# Fitting a minibinder to an aldehyde dehydrogenase family protein

The starting design is a 94-residue minibinder that rests its second and third helices against a mostly helical site. Its target is an aldehyde dehydrogenase family protein from Acetobacteraceae, possibly a single domain of it. Every structure and binding outcome here is predicted by computation, not measured.

Target sequence: MTASVTHAGTAPSTHPTAHNQENGMTPRTPLDHLREKLWLKMLPDIIEVPTGPGGSPVITKPVAQATVDDVAFAAEALFRQSVALHRKADALRQIHDLARRAGAVGAVNATAAAARMVDVAE

Starting binder: DLEYFKRMREKLRKLREELRKYPDFRADYSFVSSLVRFISDAIRKIEKGRRKGSPRALEDADRELRVLQHFAGFFEDMYLGTREALREYRRRRR

The predicted pose of the binder on its target:
Amino acid sequence: MTASVTHAGTAPSTHPTAHNQENGMTPRTPLDHLREKLWLKMLPDIIEVPTGPGGSPVITKPVAQATVDDVAFAAEALFRQSVALHRKADALRQIHDLARRAGAVGAVNATAAAARMVDVAE
Amino acid sequence: DLEYFKRMREKLRKLREELRKYPDFRADYSFVSSLVRFISDAIRKIEKGRRKGSPRALEDADRELRVLQHFAGFFEDMYLGTREALREYRRRRR
């Protein structure tokens, strides 16, 4: 934490070429403060903010520089992505299940094996 | 189960109408609108599958309901949090 090392509370003017190590405390940023909370620990450093109708173009910016509106737009986009990822994972899980029901071992092509069962499972 | 999500959709629709009145909440309005669309589409798929009634259609409807259930806490948190943010905003503007 370079720019903001004010040596708060102790370091008078001891910024020679050797930095003081006494007590070792550097000022934390607002982002660091937020991430100390377990429920905010996963805040990303960088967010993608959709700017237009339909979500394009996307502006990439540090979360530390994001406005309240930026965060809301970015969170909406991430929610949409999480739904898509969940559905993709579910679809992959279903073809794995179909392939195993077709008797396939792990090394077998999954789509070929699942295809043999998909109409039977209807 | 499905009735819970129909009620959640209705709560979010009402919140969306309130957010529309305040330009400072345009991003929140967009987000809540996306949730309303997501829940509405899921309900429509579930009801279609239940009307079809075949074993696969019932399984697909159940799977879609499980998607709603997976995000239920997110919907509730979004509703309560946005509602409180709007109440605080109005309080400060009186």
């Amino acid at each position: 934490m370079t720019a903001s090392v004010t040596h708060a509370g102790t370091a008078p003017s001891t910024h020679p070429t050797a930095h003081n190590q006494e007590n070792g405390m550097t000022p934390r940023t607002p982002l660091d403060h937020l991430r100390e909370k377990l429920w905010l620990k996963m805040l990303p450093d960088i967010i993608e903010v959709p700017t237009g109708p339909g979500g394009s173009p996307v502006i990439t910016k540090p979360v530390a520089q994001a406005t309240v509106d930026d965060v809301a737009f970015a969170a909406e986009a991430l929610f949409r992505q999480s739904v898509a990822l969940h559905r993709k994972a579910d679809a992959l899980r279903q073809i794995h299940d179909l392939a195993r029901r077709a008797g396939a071992v792990g090394a077998v092509n999954a789509t070929a094996a699942a295809a043999r069962m998909v109409d039977v499972a209807e | 189960d499905l009735e819970y999500f129909k009620r959640m959709r209705e709560k979010l629709r009402k919140l969306r109408e309130e957010l529309r009145k305040y330009p400072d909440f345009r991003a929140d309005y967009s987000f809540v609108s996306s949730l309303v669309r997501f829940i509405s589409d899921a309900i429509r798929k579930i009801e279609k599958g239940r009307r079809k009634g075949s074993p696969r259609a019932l399984e697909d409807a159940d799977r879609e309901l499980r998607v709603l259930q997976h995000f239920a806490g997110f919907f509730e948190d979004m509703y309560l949090g946005t509602r409180e943010a709007l109440r605080e905003y109005r309080r400060r503007r009186r």

The binder's Phe31, Leu35, Phe38, Phe71, Phe74 and Phe75 gather around the target's Phe79. Salt bridges flank this hydrophobic cluster, joining binder Arg26, Glu64 and Arg63 to target Asp69, Arg87 and Asp90, respectively. Each variant is made from the best design so far and compared with it.

## R26E

Does R26E improve binding, or is it a liability? It is predicted to be a severe liability. Arg26, in the binder's second helix, forms a salt bridge with the target's Asp69. Glutamate would put two negative charges together, a plausible cause, though the variant has no reliable pose to inspect. Arg26 stays.

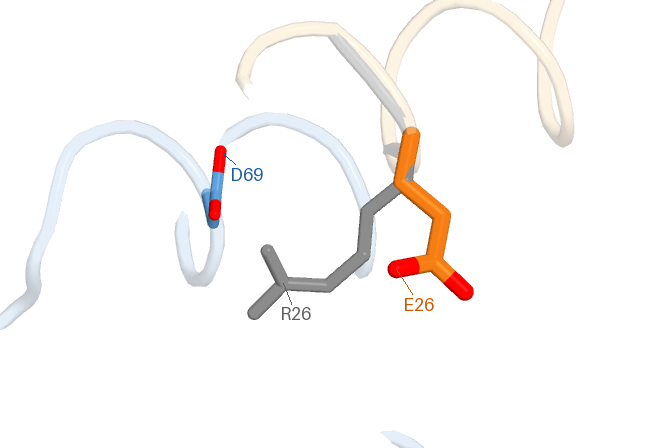
R26E laid onto the earlier design's pose near target Asp69, with the old side chain gray, the new one orange and target residues blue. Only one of the repeated predictions is pictured each time, with dashes for its possible hydrogen bonds; only those that persist from model to model count as bonds in the text.

## L35I + F71Y

Does L35I + F71Y loosen the binder's hold on the target? No, the modelled hold becomes firmer. In the second helix, Ile35 lies against the target's Phe79 as leucine did. In the third, Tyr71 keeps phenylalanine's contacts with target Phe79, Ser82 and Val83, and adds hydrogen bonds to Ser82 and to the backbone of Ser82 and Val83. Either replacement could be responsible, and both are carried forward.

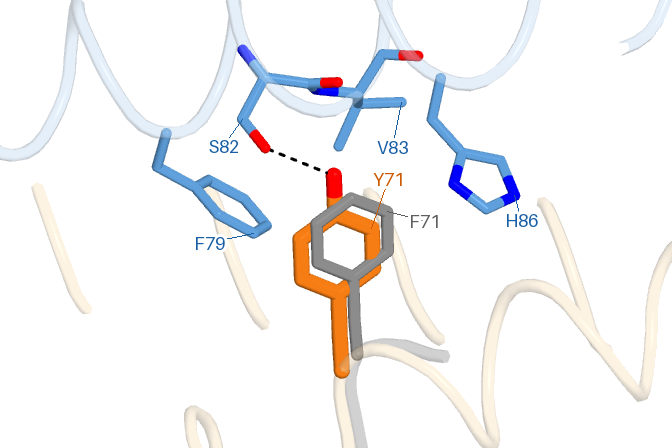
F71Y with target Phe79, Ser82, Val83 and His86.

## R63F

Does R63F strengthen binding? No, predicted binding gets much weaker. Arg63, in the third helix, lies against the target's Asp90 and pairs with its charge, whereas phenylalanine finds no lasting contact. A hydrophobic ring probably suits this polar edge poorly, so Arg63 remains.

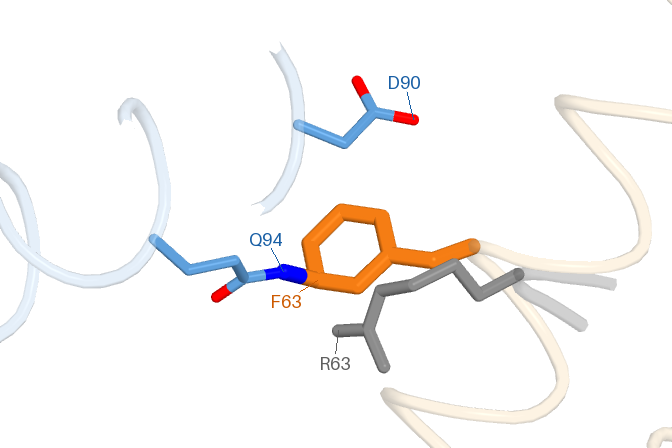
R63F with target Asp90 and Gln94.

## F31N

Is F31N a help or a liability? The prediction makes it a major liability. Phe31, in the second helix, covers the target's Ala75, Glu76 and Phe79. Asparagine keeps only Glu76 of these and hydrogen-bonds to the backbone of target Ala72, while binder Ile35 loses Phe79. The new bond apparently cannot repay the lost hydrophobic packing, and Phe31 is retained.

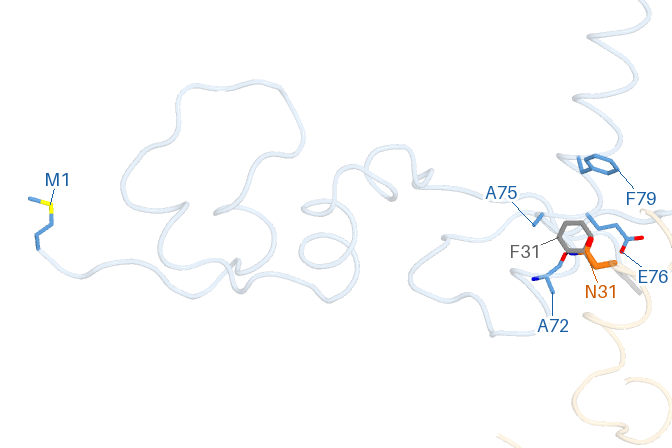
F31N with target Ala72, Ala75, Glu76 and Phe79.

## Y71F

Does Y71F reduce the binder's hold? No, the computed hold is essentially unaffected. Removing the hydroxyl erases the hydrogen bonds, but the ring still meets the target's Phe79, Ser82 and Val83, and now His86. This suggests that the ring matters more than the hydroxyl, and that L35I contributed to the earlier gain. The best design so far keeps Tyr71.

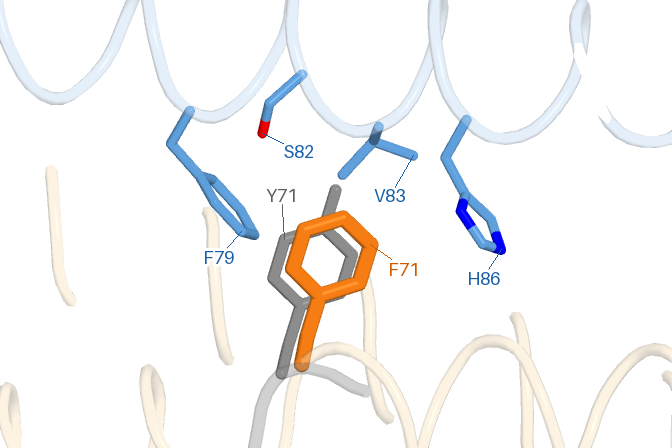
Y71F with target Phe79, Ser82, Val83 and His86.

## V67S + M78W

Does V67S + M78W strengthen binding? No, binding is predicted to weaken. Both positions lie in the third helix. Val67 grazes the target's His86 and Arg87, while serine brushes only His86. Met78 has no stable contact, and tryptophan just reaches target Ala75. Binder Ile35 also loses target Phe79, so the pair may disturb the central packing. Neither replacement is kept.

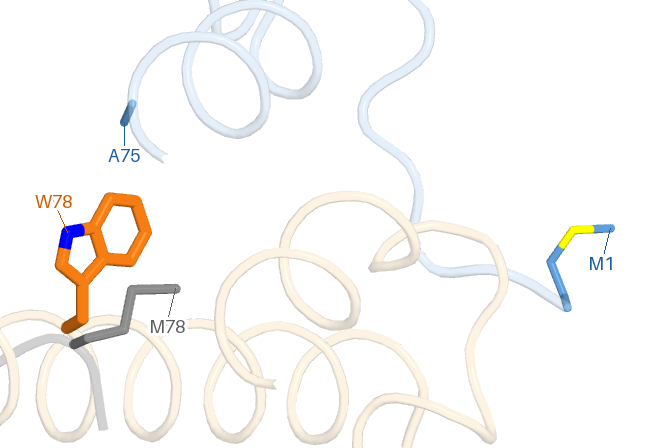
M78W with target Met1 and Ala75.

## E64Y

Does E64Y improve binding, or does it hurt? It hurts badly in the model. Glu64, in the third helix, forms a salt bridge with the target's Arg87, and tyrosine makes no persistent contact. The pose shifts, and binder Arg63 loses its bridge to target Asp90. The acid probably helps hold this helix in position, and it stays.

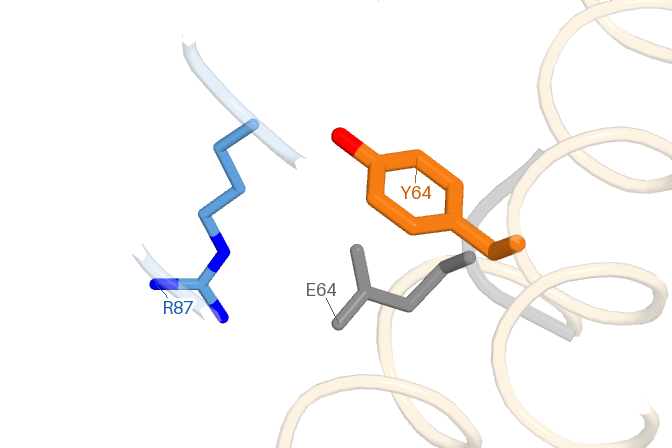
E64Y with target Arg87.

## F38V

Does F38V weaken the binder's hold? No, the predicted hold tightens. Phe38, in the second helix, touches the target's Phe79 and Val83, while valine touches only Phe79. Binder Ser34 now settles against target Arg80, so the smaller side chain may let the helix seat better. Binder Arg63 loses its bridge to target Asp90, suggesting that this particular pairing is dispensable. Val38 is carried forward.

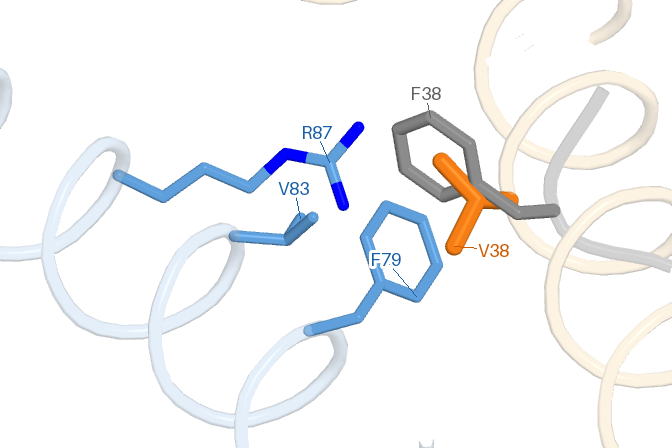
F38V with target Phe79, Val83 and Arg87.

## S30G + F31M

Does S30G + F31M strengthen binding? No, modelled binding falls sharply. Ser30, in the second helix, hydrogen-bonds to the target's Glu76, which glycine only skims. Met31 reaches the same target residues as phenylalanine, but binder Ser34 loses its packing against target Arg80. The missing hydrogen bond, glycine's tendency to loosen helices and the loss of a rigid ring could all contribute. Both replacements are dropped.

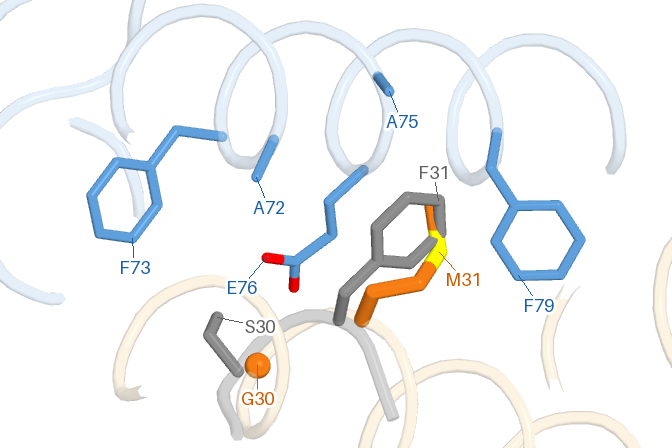
S30G + F31M with target Ala72, Phe73, Ala75, Glu76 and Phe79.

## F31S

Is F31S an improvement or a liability? It is a predicted liability. Serine makes only glancing contact with the target's Ala72 and Glu76, giving up the ring's packing on Ala75 and Phe79. As with asparagine, a small polar group seems unable to cover this patch. Phe31 stays.

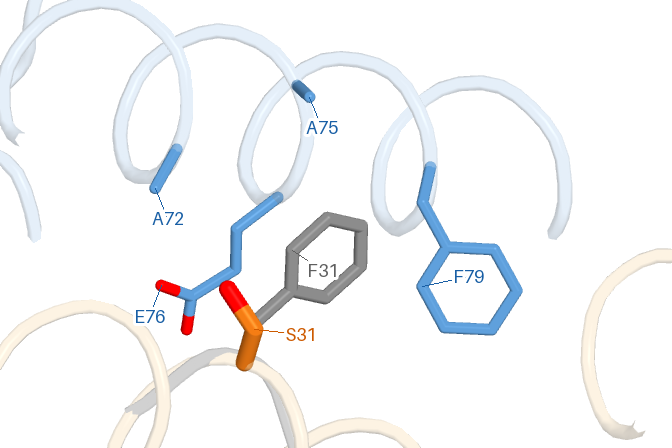
F31S with target Ala72, Ala75, Glu76 and Phe79.

## A27T + R56E

Does A27T + R56E reduce the binder's hold? Yes, the computed hold is greatly reduced. Ala27, in the second helix, nestles against the target's Asp69 and Phe73. Arg56, in the third, hydrogen-bonds to target Gln94 and lies against Glu122. Threonine might crowd the first site and glutamate might repel Glu122, but no dependable pose emerges to distinguish these ideas. Neither replacement is adopted.

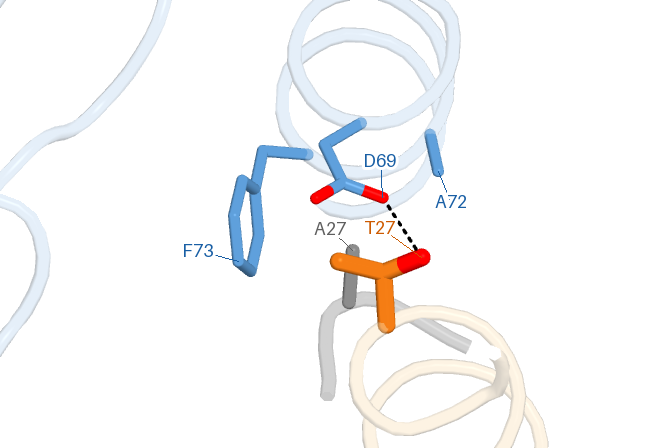
A27T with target Asp69, Ala72 and Phe73.

## A27I + S30R

Does A27I + S30R strengthen binding? No, predicted binding is far weaker. Ile27 adds the target's Ala72 to alanine's contacts. Arg30 trades serine's hydrogen bond for a salt bridge with target Glu76 and touches Phe73, but also approaches the positive Arg80. Crowding or repulsion may outweigh the added contacts, so the smaller residues remain.

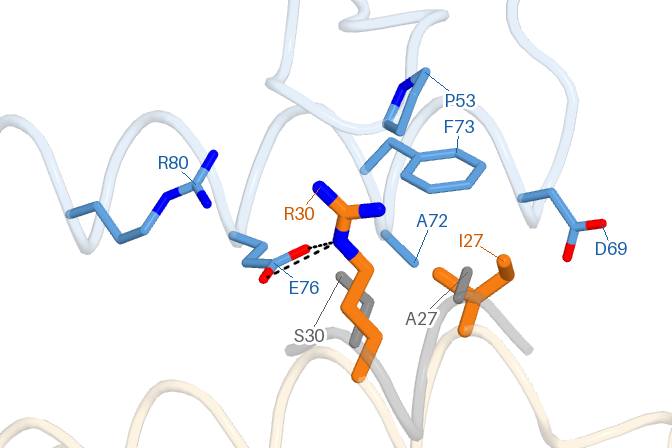
A27I + S30R with target Asp69, Ala72, Phe73, Glu76 and Arg80.

## Y71H + F75L

Does Y71H + F75L help binding, or harm it? It harms binding in the prediction. His71 preserves tyrosine's packing and its bond to the target's Ser82, but loses the backbone hydrogen bonds. Leu75, also in the third helix, still meets target Phe79. Since phenylalanine manages at position 71 without those bonds, reduced hydrophobic bulk at either position is a likelier cause. The pair is discarded.

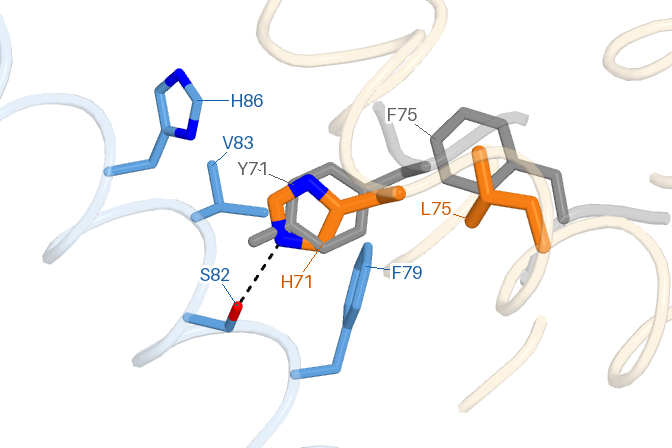
Y71H + F75L with target Phe79, Ser82, Val83 and His86.

## E64A + Y71D

Does E64A + Y71D loosen the binder's hold? Yes, the modelled hold is far looser. Ala64 gives up the salt bridge to the target's Arg87. Asp71 scarcely reaches target Phe79 and loses tyrosine's contacts with Ser82 and Val83. Removing a charge pair and placing an acid by the hydrophobic center could each be costly. Neither replacement is kept.

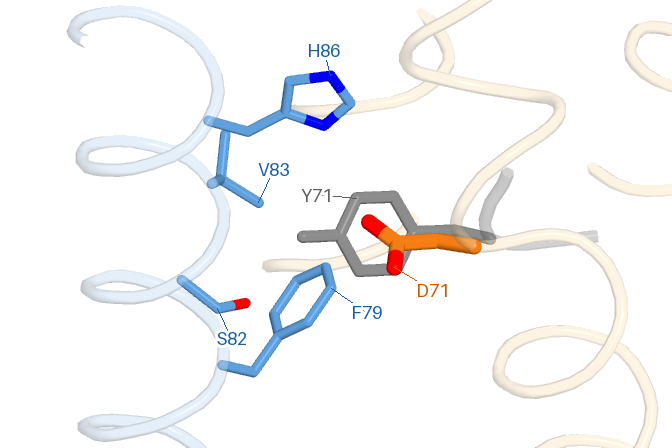
Y71D with target Phe79, Ser82, Val83 and His86.

## R37E + V67L

Does R37E + V67L strengthen binding? Yes, it is predicted to do so. Arg37, in the second helix, sits near the target's like-charged Arg80, and glutamate turns that repulsion into a salt bridge. Leu67 packs against target His86 and Arg87, which valine only grazed. Binder Ser34 also gains a hydrogen bond to target Arg80, and binder Asp41 a salt bridge to Arg87. Charge matching and fuller packing may both help, and both replacements are carried forward.

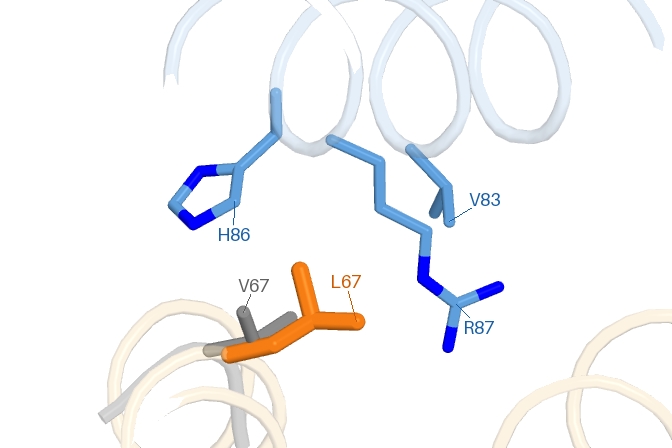
V67L with target Val83, His86 and Arg87.

## R26Y + R93N

Is R26Y + R93N an improvement or a liability? Neither, as the computed effect is about neutral. Binder Arg26 now rests on the target's Phe73 without its original salt bridge, and tyrosine contacts both Phe73 and Asp69. Position 93, in the binder's third helix, has no consistent target contact with either side chain. The best design so far is unchanged.

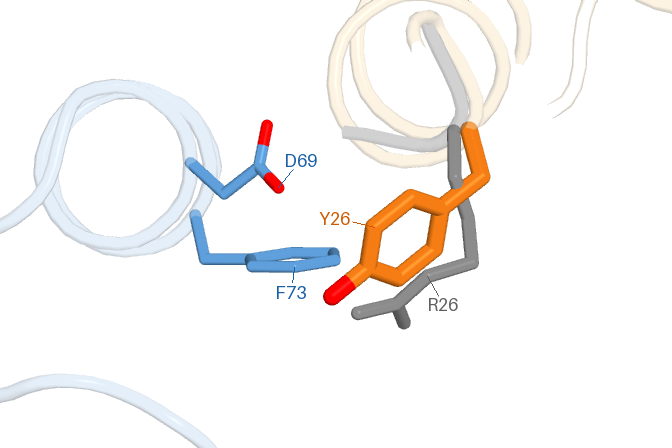
R26Y with target Asp69 and Phe73.

## K14R + R26Y

Does K14R + R26Y reduce the binder's hold? No, the predicted hold is much the same. Neither lysine nor arginine at position 14, in the first helix, engages the target steadily. Tyr26 lies on target Phe73 as arginine does, suggesting that this position needs no positive charge. Neither replacement is taken up.

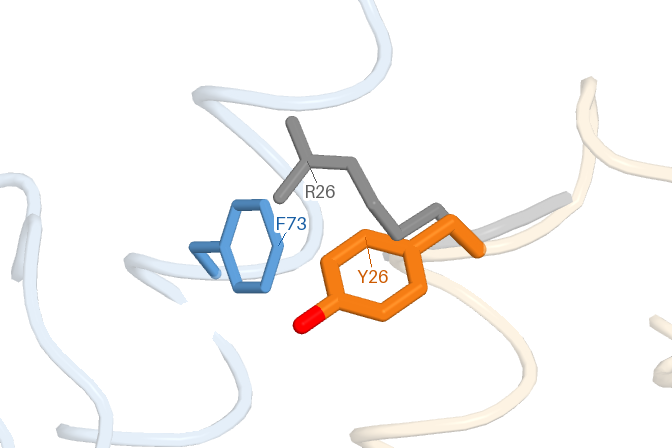
R26Y with target Phe73.

## The resulting design

The best design overall carries L35I + R37E + F38V + V67L + F71Y. It is predicted to bind far better than the starting design, with a confidently modelled interface.

Final binder: DLEYFKRMREKLRKLREELRKYPDFRADYSFVSSIVEVISDAIRKIEKGRRKGSPRALEDADRELRLLQHYAGFFEDMYLGTREALREYRRRRR

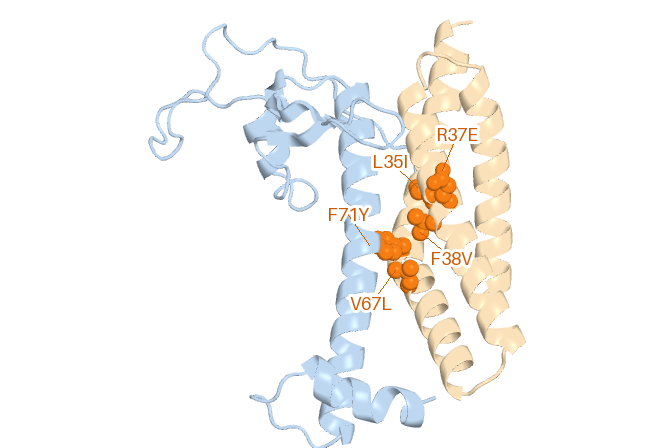
The final complex, with the target pale blue, the binder pale orange and side chains that differ from the start as orange spheres.

## What this target wants from a binder

The predictions favor a hydrophobic cluster around the target's Phe79: phenylalanine at binder position 31, tyrosine or phenylalanine at 71, and compact Ile35 and Val38, alongside Phe74 and Phe75. Leu67 extends the packing to target His86 and Arg87.

Around that center, they favor acids facing the target's arginines, with binder Glu37 at Arg80 and binder Asp41 and Glu64 at Arg87. The best design also keeps small Ala27 against target Phe73, Ser30 and Ser34 bonded to target Glu76, and Arg56 and Arg63 bonded to target Gln94. Binder position 26 accepts arginine or tyrosine.

The predictions disfavor glutamate at binder position 26, small polar residues at 31, phenylalanine at 63 and tyrosine at 64. Larger residues at 27 and 30, and histidine or aspartate at 71, also look risky, though they appear only in paired replacements.